The target was bacterial holo-[acyl-carrier-protein] synthase, the enzyme that attaches a phosphopantetheine arm to acyl carrier protein. The site was a mostly helical surface of hydrophobic and charged residues, and the binder was a 112-residue nanobody.

Target sequence: MLDIEIKGTGIDIIEVSRVNRLIDKYGDDFISKVFTENEWRYCSSKSNPSIHLSLRIAAKEAVAKALGWQKHSIPWKDIEYNVDDEVPKVILNGRLKALAVERGIHKIIVSGTHSKEYAVCNAIAVSK

Starting nanobody: EVQLVESGGGLVQAGGSLRLSCVASGIIFGSYFMAWYRQPPGNERDWVATIFTGLALYADSVKGRFTVSRDNAKNTLYLQMNSLEPEDTATYYCWDDESEIWGQGTLVTVSS

Folding the sequences together gives this model.
């Protein structure tokens, strides 16, 4: 516990209206490239899916920043924002999981919130 | 005050490559949604590619050949065009969602 080292941080804020325009214009092509099946199932069950989808985008951006991902495109489906418990958790797969292992990152702590107009999420990447 | 300036167009033989740039100047508050369009001679402007916070979306006609990318530090949007075909001949335009402005365009001519 006392030997926890912060390896990186990230924060991102997203306008919900911009996510709405992506959904309206690109539909399933956008959705299938960004969200895992679990994320889509959860968000589409809500009365305003766009707010919850926007939060996932902010979370994925924040996590990528915290991991130090520097390539042009985030492997979006490699980051899953999971809310099965009352506390949101991040599940990493693929190249981002590999990067986390390479950097000695054991856990990513996230906190996100939203309004009608914005979603914001921060991420803290920590060692053991 | 917001301006978009495209560059990098020119004449290239089929199979060749070009990289287009679009430099944004002025205040682009919250501009995470930028796009490339193209207008072939005598035709309407067609969507080519969109970038949203690093997510890239492509028209079917350019998938696998074109790559859109963005350098936020330089406020520059890029379009890497590989395996160019004569059908790619067009004036290419940059578009910014927040300001709803277009650039003036850069001409790409692909000869057979």
């Amino acid at each position: 516990m006392l030997d926890i080292e912060i390896k990186g941080t990230g924060i991102d804020i997203i306008e919900v209206s911009r996510v709405n325009r992506l959904i309206d214009k690109y539909g399933d092509d956008f959705i299938s490239k960004v969200f895992t099946e679990n994320e889509w199932r959860y968000c589409s069950s809500k009365s305003n899916p766009s707010i919850h989808l926007s939060l996932r985008i902010a979370a994925k951006e924040a996590v990528a920043k915290a991991l130090g991902w520097q390539k042009h495109s985030i492997p979006w489906k490699d980051i899953e924002y999971n809310v099965d418990d009352e506390v949101p958790k991040v599940i990493l797969n693929g190249r981002l999981k590999a990067l986390a292992v390479e950097r000695g990152i054991h856990k990513i702590i996230v906190s996100g919130t939203h309004s009608k107009e914005y979603a914001v999420c921060n991420a803290i990447a920590v060692s053991k | 005050e917001v301006q978009l300036v495209e560059s990098g167009g020119g004449l290239v033989q089929a199979g060749g490559s070009l990289r287009l740039s679009c430099v944004a100047s002025g205040i682009i508050f919250g501009s995470y949604f930028m796009a490339w369009y193209r207008q072939p001679p005598g035709n309407e402007r067609d969507w080519v590619a969109t970038i949203f916070t690093g997510l890239a979306l492509y028209a079917d006609s350019v998938k696998g050949r074109f790559t859109v990318s963005r350098d936020n530090a330089k406020n520059t949007l890029y379009l890497q065009m590989n395996s160019l075909e004569p059908e790619d001949t067009a004036t290419y335009y940059c578009w910014d969602d927040e300001s709803e402005i277009w650039g003036q365009g850069t001409l790409v001519t692909v000869s057979s």

All structures and outcomes here were computed predictions, and none was checked by measurement. Numbering ran sequentially along each chain, with no antibody scheme. Each trial mutated the best design so far, called the reference, and only improvements were carried forward.

Trial 1 put glutamine in place of Gly54, a CDR2 residue whose backbone hydrogen-bonded to target Ser73. Binding was expected to stay level with the reference. The variant could not be placed reliably, leaving its contacts unknown.

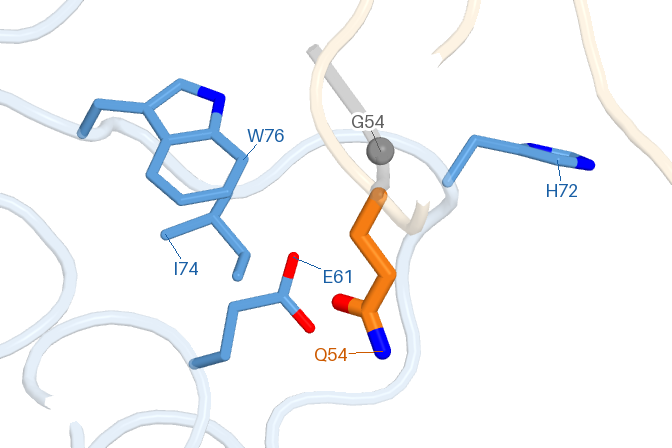
Glutamine (orange) in place of Gly54 (gray), with target Glu61, His72, Ile74 and Trp76 (blue). Only one of the repeated predictions is pictured each time, with dashes for its possible hydrogen bonds; the text counts only contacts that most of the models share.

Trial 2 put isoleucine in place of Phe33 in CDR1, which rested against target Leu22. The predicted outcome for binding was an improvement, and Ile33 joined the reference. It touched the same leucine, so the contacts did not explain the gain, though a smaller, branched side chain may have fitted more easily.

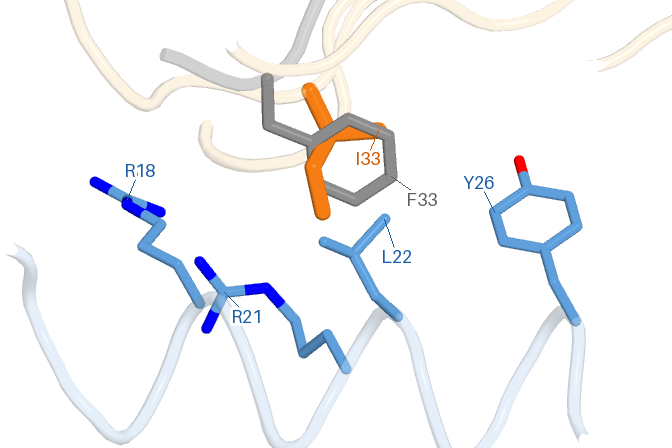
Isoleucine in place of Phe33, with target Arg18, Leu22 and Tyr26.

Trial 3 combined lysine in place of Gly54 with histidine in place of Leu57. The glycine had bonded to target Ser73, and the leucine had lain against target Tyr26, Asp29 and Phe30. Predicted affinity fell sharply. No dependable pose emerged, and neither mutation could be blamed alone.

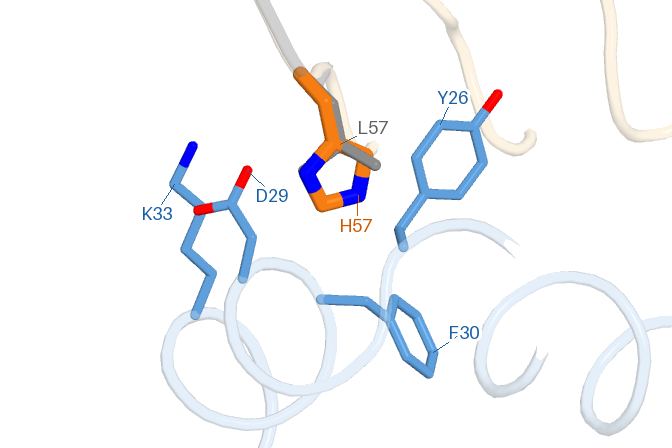
Histidine in place of Leu57, overlaid on the earlier pose with target Tyr26, Asp29 and Phe30.

Trial 4 put isoleucine in place of Leu55, a CDR2 residue nestled among target Phe30, Lys33, Val34 and Trp76. In the model, the variant seemed to bind far more strongly, and it became the reference. Ile55 exchanged target Lys33 for Ile57 and kept the other partners, while binder Phe52 gained target Val19. Branching nearer the backbone probably matched this hydrophobic pocket better.

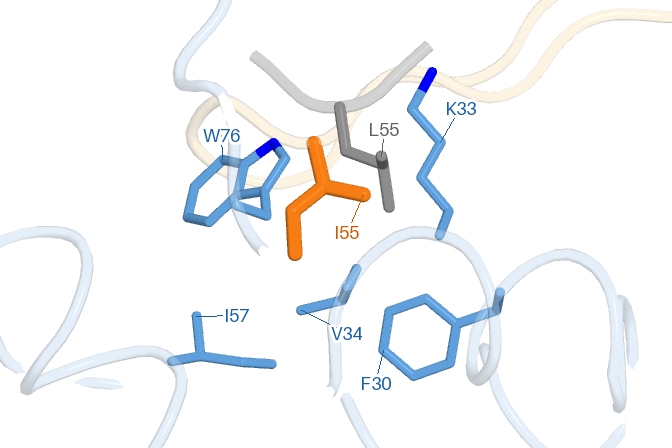
Isoleucine in place of Leu55, with target Phe30, Val34, Ile57 and Trp76.

Trial 5 put phenylalanine in place of Ile55, in that pocket of target Phe30, Val34, Ile57 and Trp76. Much weaker binding was computed. The ring met target Lys33 instead of Ile57, as leucine had, and binder Phe52 lost target Val19. The pocket apparently selected for shape as well as hydrophobicity.

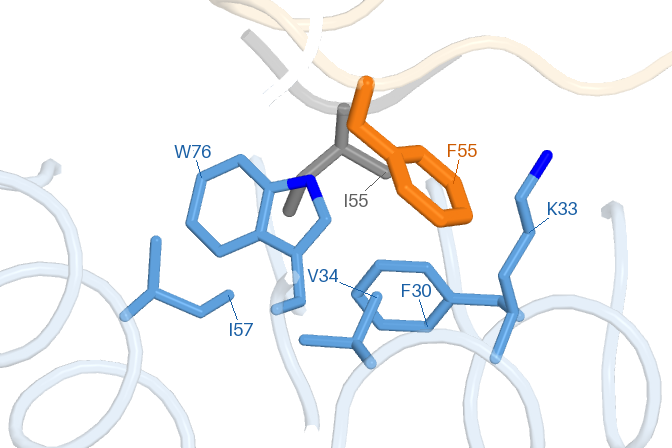
Phenylalanine in place of Ile55, with target Phe30, Lys33, Val34 and Trp76.

Trial 6 put alanine in place of Gly54, whose backbone by then hydrogen-bonded to target Glu61. Modelled affinity hardly moved, so glycine stayed. Alanine preserved the bond and reached target Ile74 and Trp76, with no evident benefit.

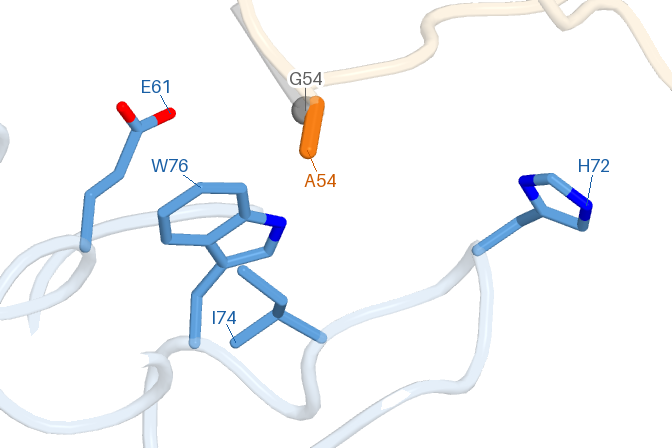
Alanine in place of Gly54, with target Glu61, Ile74 and Trp76.

Trial 7 paired arginine in place of Tyr32 with leucine in place of Phe52. The tyrosine had leaned on target Arg18, and the phenylalanine on target Ile14, Arg18, Val19 and Leu22. Binding was expected to decrease. Arg32 lay against the like-charged target Arg18, Leu52 missed target Val19, and binder Asp97 gained a salt bridge to target Lys25. Either repulsion or poorer packing could have been responsible on this evidence alone.

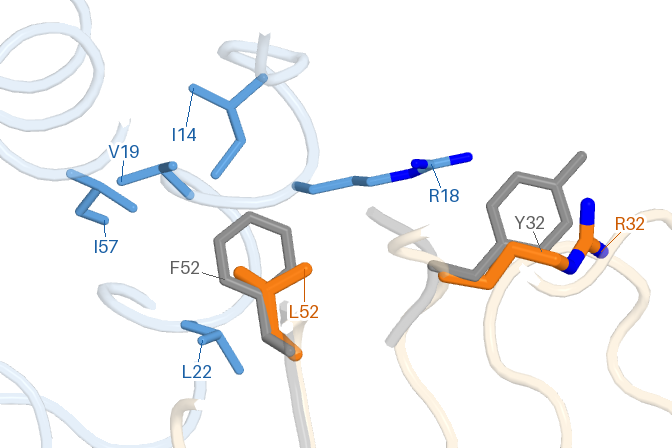
Arginine in place of Tyr32 and leucine in place of Phe52, with target Ile14, Arg18, Val19 and Leu22.

Trial 8 put aspartate in place of Tyr32, next to target Arg18, and again leucine in place of Phe52, on the patch around target Val19. The predicted outcome was a steep decline. Asp32 formed a salt bridge with target Arg18 but approached the like-charged Glu61. The pose shifted, taking Leu52 to target Phe30, breaking the bond from binder Thr53 to target Glu61, and pulling binder Ile55 off target Phe30 and Val34. The salt bridge presumably could not repay these losses.

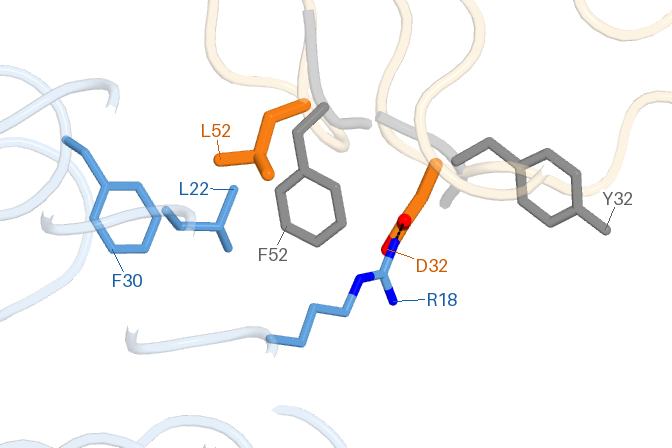
Aspartate in place of Tyr32 and leucine in place of Phe52, with the old binder overlaid on the new pose near target Arg18, Leu22 and Phe30.

Trial 9 put glutamate in place of Gly30, a CDR1 residue with no lasting target contact. Predicted affinity stayed level. Glutamate found no regular partner either, which probably explained the tolerance.

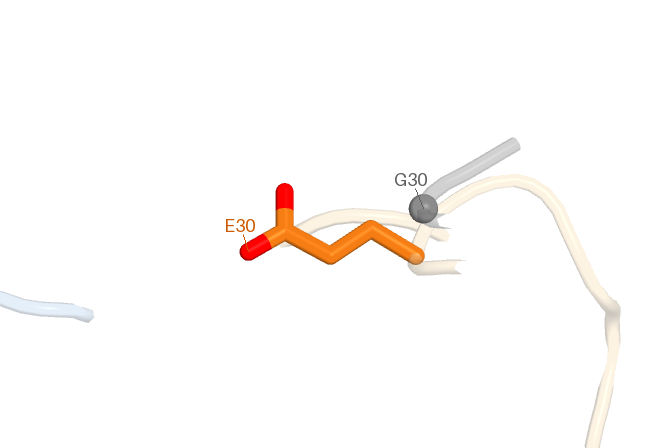
Glutamate in place of Gly30, with no target residue near enough to draw.

Trial 10 combined valine in place of Ser31, which only grazed target Arg18, with leucine in place of Phe52, which covered target Ile14, Arg18, Val19 and Leu22. The modelled variant seemed to bind far less strongly than the reference. Its position was too uncertain to interpret, and the two effects could not be separated.

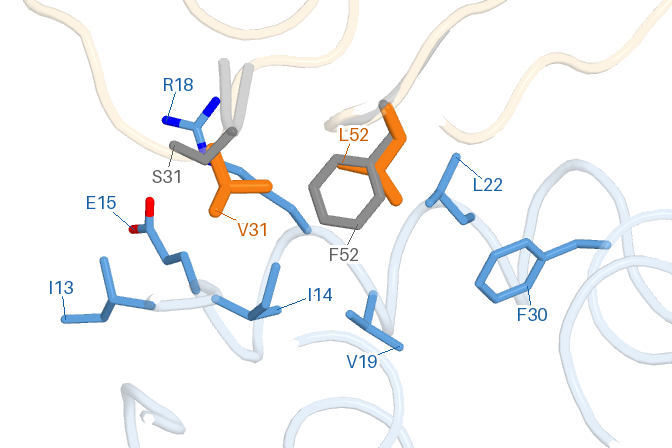
Valine in place of Ser31 and leucine in place of Phe52, overlaid on the earlier pose with target Ile14, Arg18, Val19 and Leu22.

Trial 11 put isoleucine in place of Phe29, which had no consistent partner on the target. Essentially unaltered binding was computed. Ile29 likewise stayed out of the interface. Binder Phe52 lost target Val19, suggesting that this contact alone was not decisive.

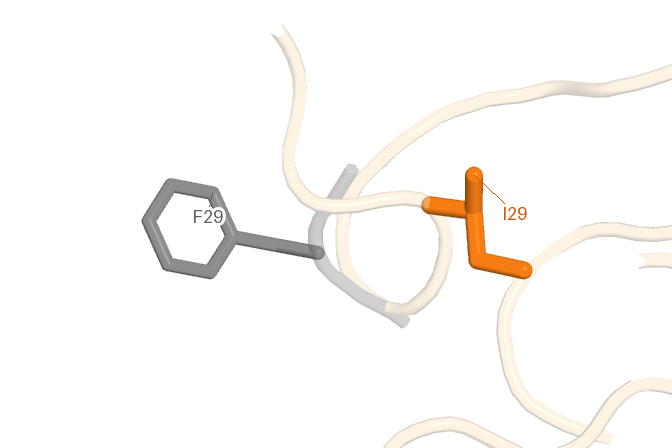
Isoleucine in place of Phe29, with the old binder overlaid on the new pose and no target residue in range.

Trial 12 joined arginine in place of Tyr32, which lay on target Arg18, with alanine in place of Gly54, which bonded to target Glu61. Predicted affinity moved upward, and both mutations entered the reference. Ala54 kept the backbone bond and touched target Trp76, while Arg32 sat near the like-charged target Arg18. Since alanine alone had been neutral, arginine probably contributed, by itself or in combination, but its contacts did not show how.

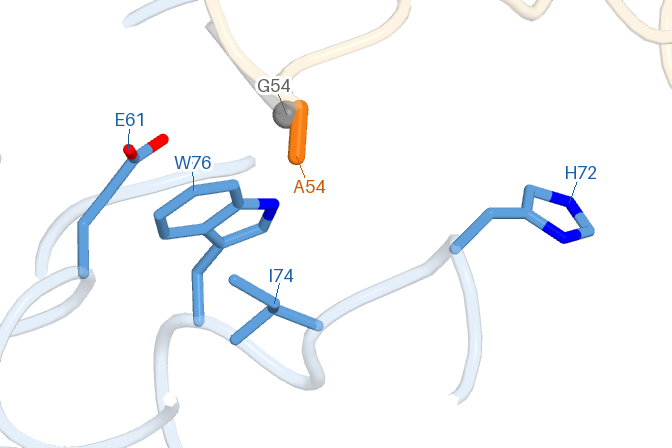
Alanine in place of Gly54, with target Glu61, His72, Ile74 and Trp76.

Trial 13 tested only leucine in place of Phe52, the ring spanning target Ile14, Arg18, Val19 and Leu22. Binding was expected to decrease greatly. Leucine kept all those partners except Val19, but probably filled the patch less fully than a broad, flat ring. The same shortfall may have burdened the earlier pairs containing it.

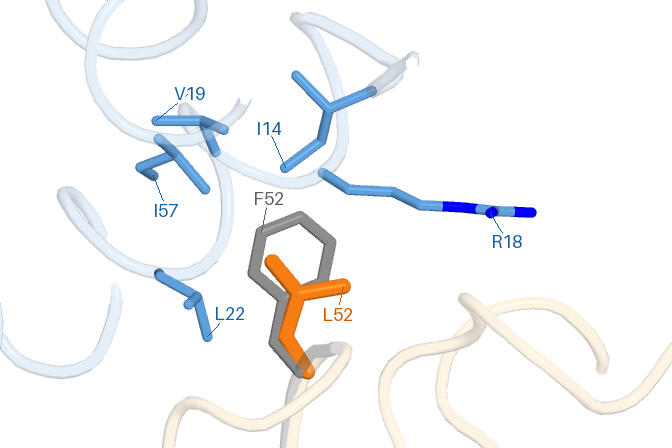
Leucine in place of Phe52, with target Ile14, Arg18, Val19 and Leu22.

Trial 14 put aspartate in place of Thr53, which touched and hydrogen-bonded to target Glu61. The predicted outcome was a decline. Asp53 lost that bond and sat near target Asp12 and Glu61, while binder Ser31 lost a backbone bond to target Arg18. A carboxylate was probably repelled where a neutral hydroxyl could donate a hydrogen bond.

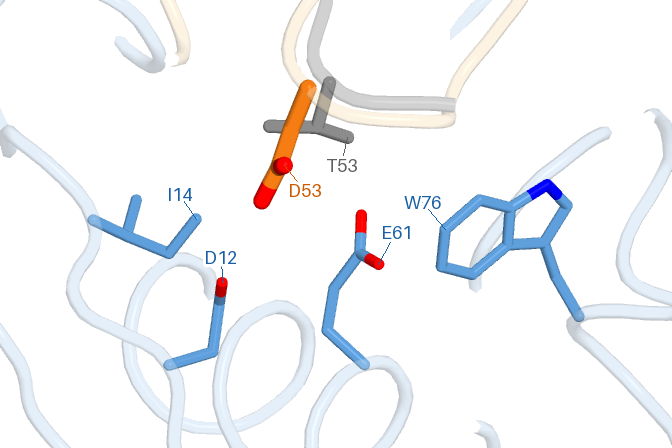
Aspartate in place of Thr53, with target Asp12 and Glu61.

Trial 15 paired leucine in place of Ile33, which contacted target Arg18 and Leu22, with leucine in place of Ala56, whose backbone bonded to target Lys33. Computed affinity fell steeply. Leu56 kept its bond and binder Ala54 gained target Ile74, but Leu33 no longer reached target Arg18. Binder Ser31 also lost its hydrogen bonds to that arginine, and binder Phe52 lost target Val19. A loosened CDR1 was a plausible cause, though neither mutation was isolated.

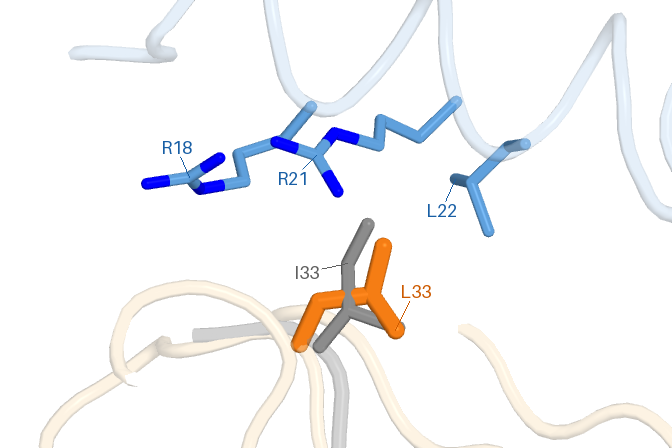
Leucine in place of Ile33, with target Arg18, Arg21 and Leu22.

Trial 16 put phenylalanine back in place of Ile33, beside target Arg18 and Leu22. In the prediction, this variant seemed to bind much less strongly. The ring met target Arg21, Leu22 and Tyr26. Binder Glu98 came against target Arg18, but binder Ser31 again lost its bonds there, suggesting that the bulkier residue disturbed the seating of CDR1.

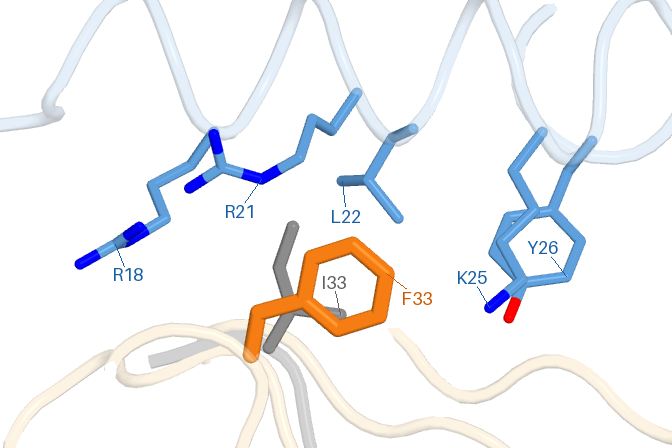
Phenylalanine in place of Ile33, with target Arg18, Arg21, Leu22 and Tyr26.

Trial 17 combined leucine in place of Phe52, on the patch around target Val19, with valine in place of Leu57, which touched target Tyr26, Phe30 and Lys33. Far weaker binding was computed. Val57 fell short of target Tyr26, binder Ser69 met target His72, and Leu52 retained all the ring's partners. Leu52 had been very costly alone, so valine's share remained unclear.

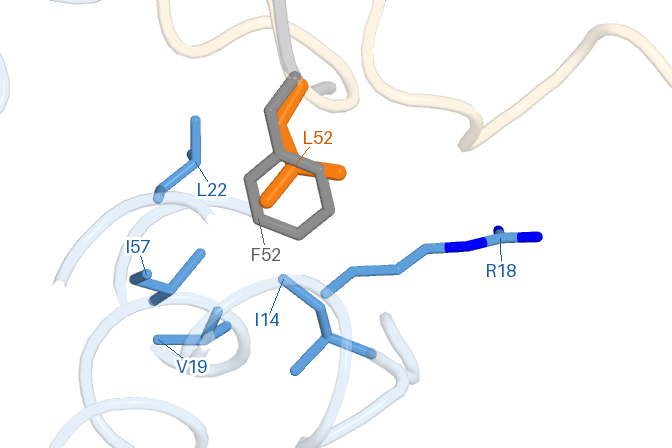
Leucine in place of Phe52, with target Ile14, Arg18, Val19 and Leu22.

Trial 18 paired isoleucine in place of Thr50, which touched and hydrogen-bonded to target Tyr26, with aspartate in place of Ala56, whose backbone bonded to target Lys33. Modelled affinity moved downward. Ile50 kept the contact without the hydrogen bond, Asp56 added a salt bridge to target Lys33, and binder Ala54 reached target Ile74. Losing the hydroxyl may have outweighed the gains, but neither mutation was tried separately.

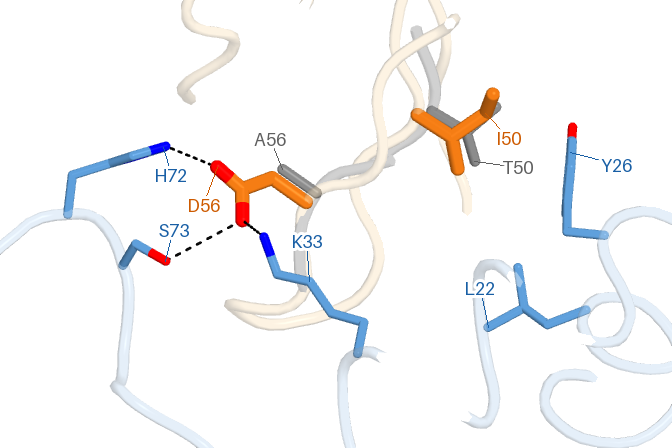
Isoleucine in place of Thr50 and aspartate in place of Ala56, with target Tyr26 and Lys33.

The best design came from trial 12 and was predicted to bind far better than the start. It carried isoleucine in place of both Phe33 and Leu55, arginine in place of Tyr32, and alanine in place of Gly54.

Final sequence: EVQLVESGGGLVQAGGSLRLSCVASGIIFGSRIMAWYRQPPGNERDWVATIFTAIALYADSVKGRFTVSRDNAKNTLYLQMNSLEPEDTATYYCWDDESEIWGQGTLVTVSS

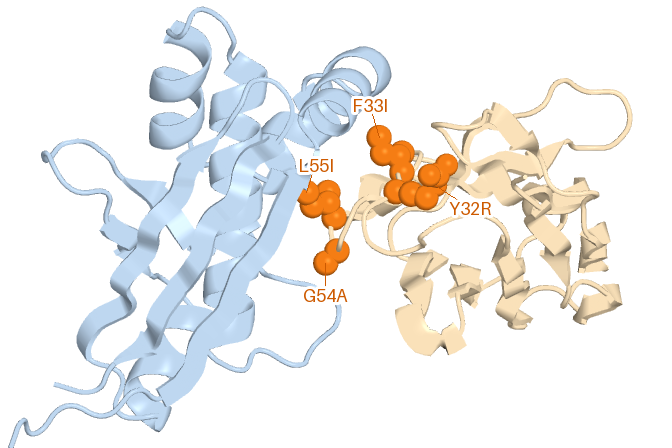
The final complex, with the target pale blue, the binder pale orange and the mutated side chains as orange spheres.

The predictions favored a closely fitted hydrophobic core built mainly from CDR2. Binder position 55 wanted isoleucine for the pocket of target Phe30, Val34, Ile57 and Trp76. Position 52 wanted an aromatic ring over target Ile14, Arg18, Val19 and Leu22, and CDR1 position 33 wanted isoleucine beside target Arg18 and Leu22. Around this core, the favored design kept the hydroxyls of Thr50 and Thr53 for target Tyr26 and Glu61, respectively, and Leu57 against target Tyr26, Phe30 and Lys33. Binder Arg32 and Ala54 helped as a pair. In CDR3, the unmutated Asp97 and Glu98 supplied salt bridges to target Arg18, Arg21 and Lys25.

The predictions argued against leucine at binder position 52, leucine or phenylalanine at 55, phenylalanine at 33, and negative charge at 53. Mutations outside the interface, at binder positions 29 and 30, offered nothing, and a new salt bridge was no assurance of better predicted binding when packing or hydrogen bonds were lost along with it.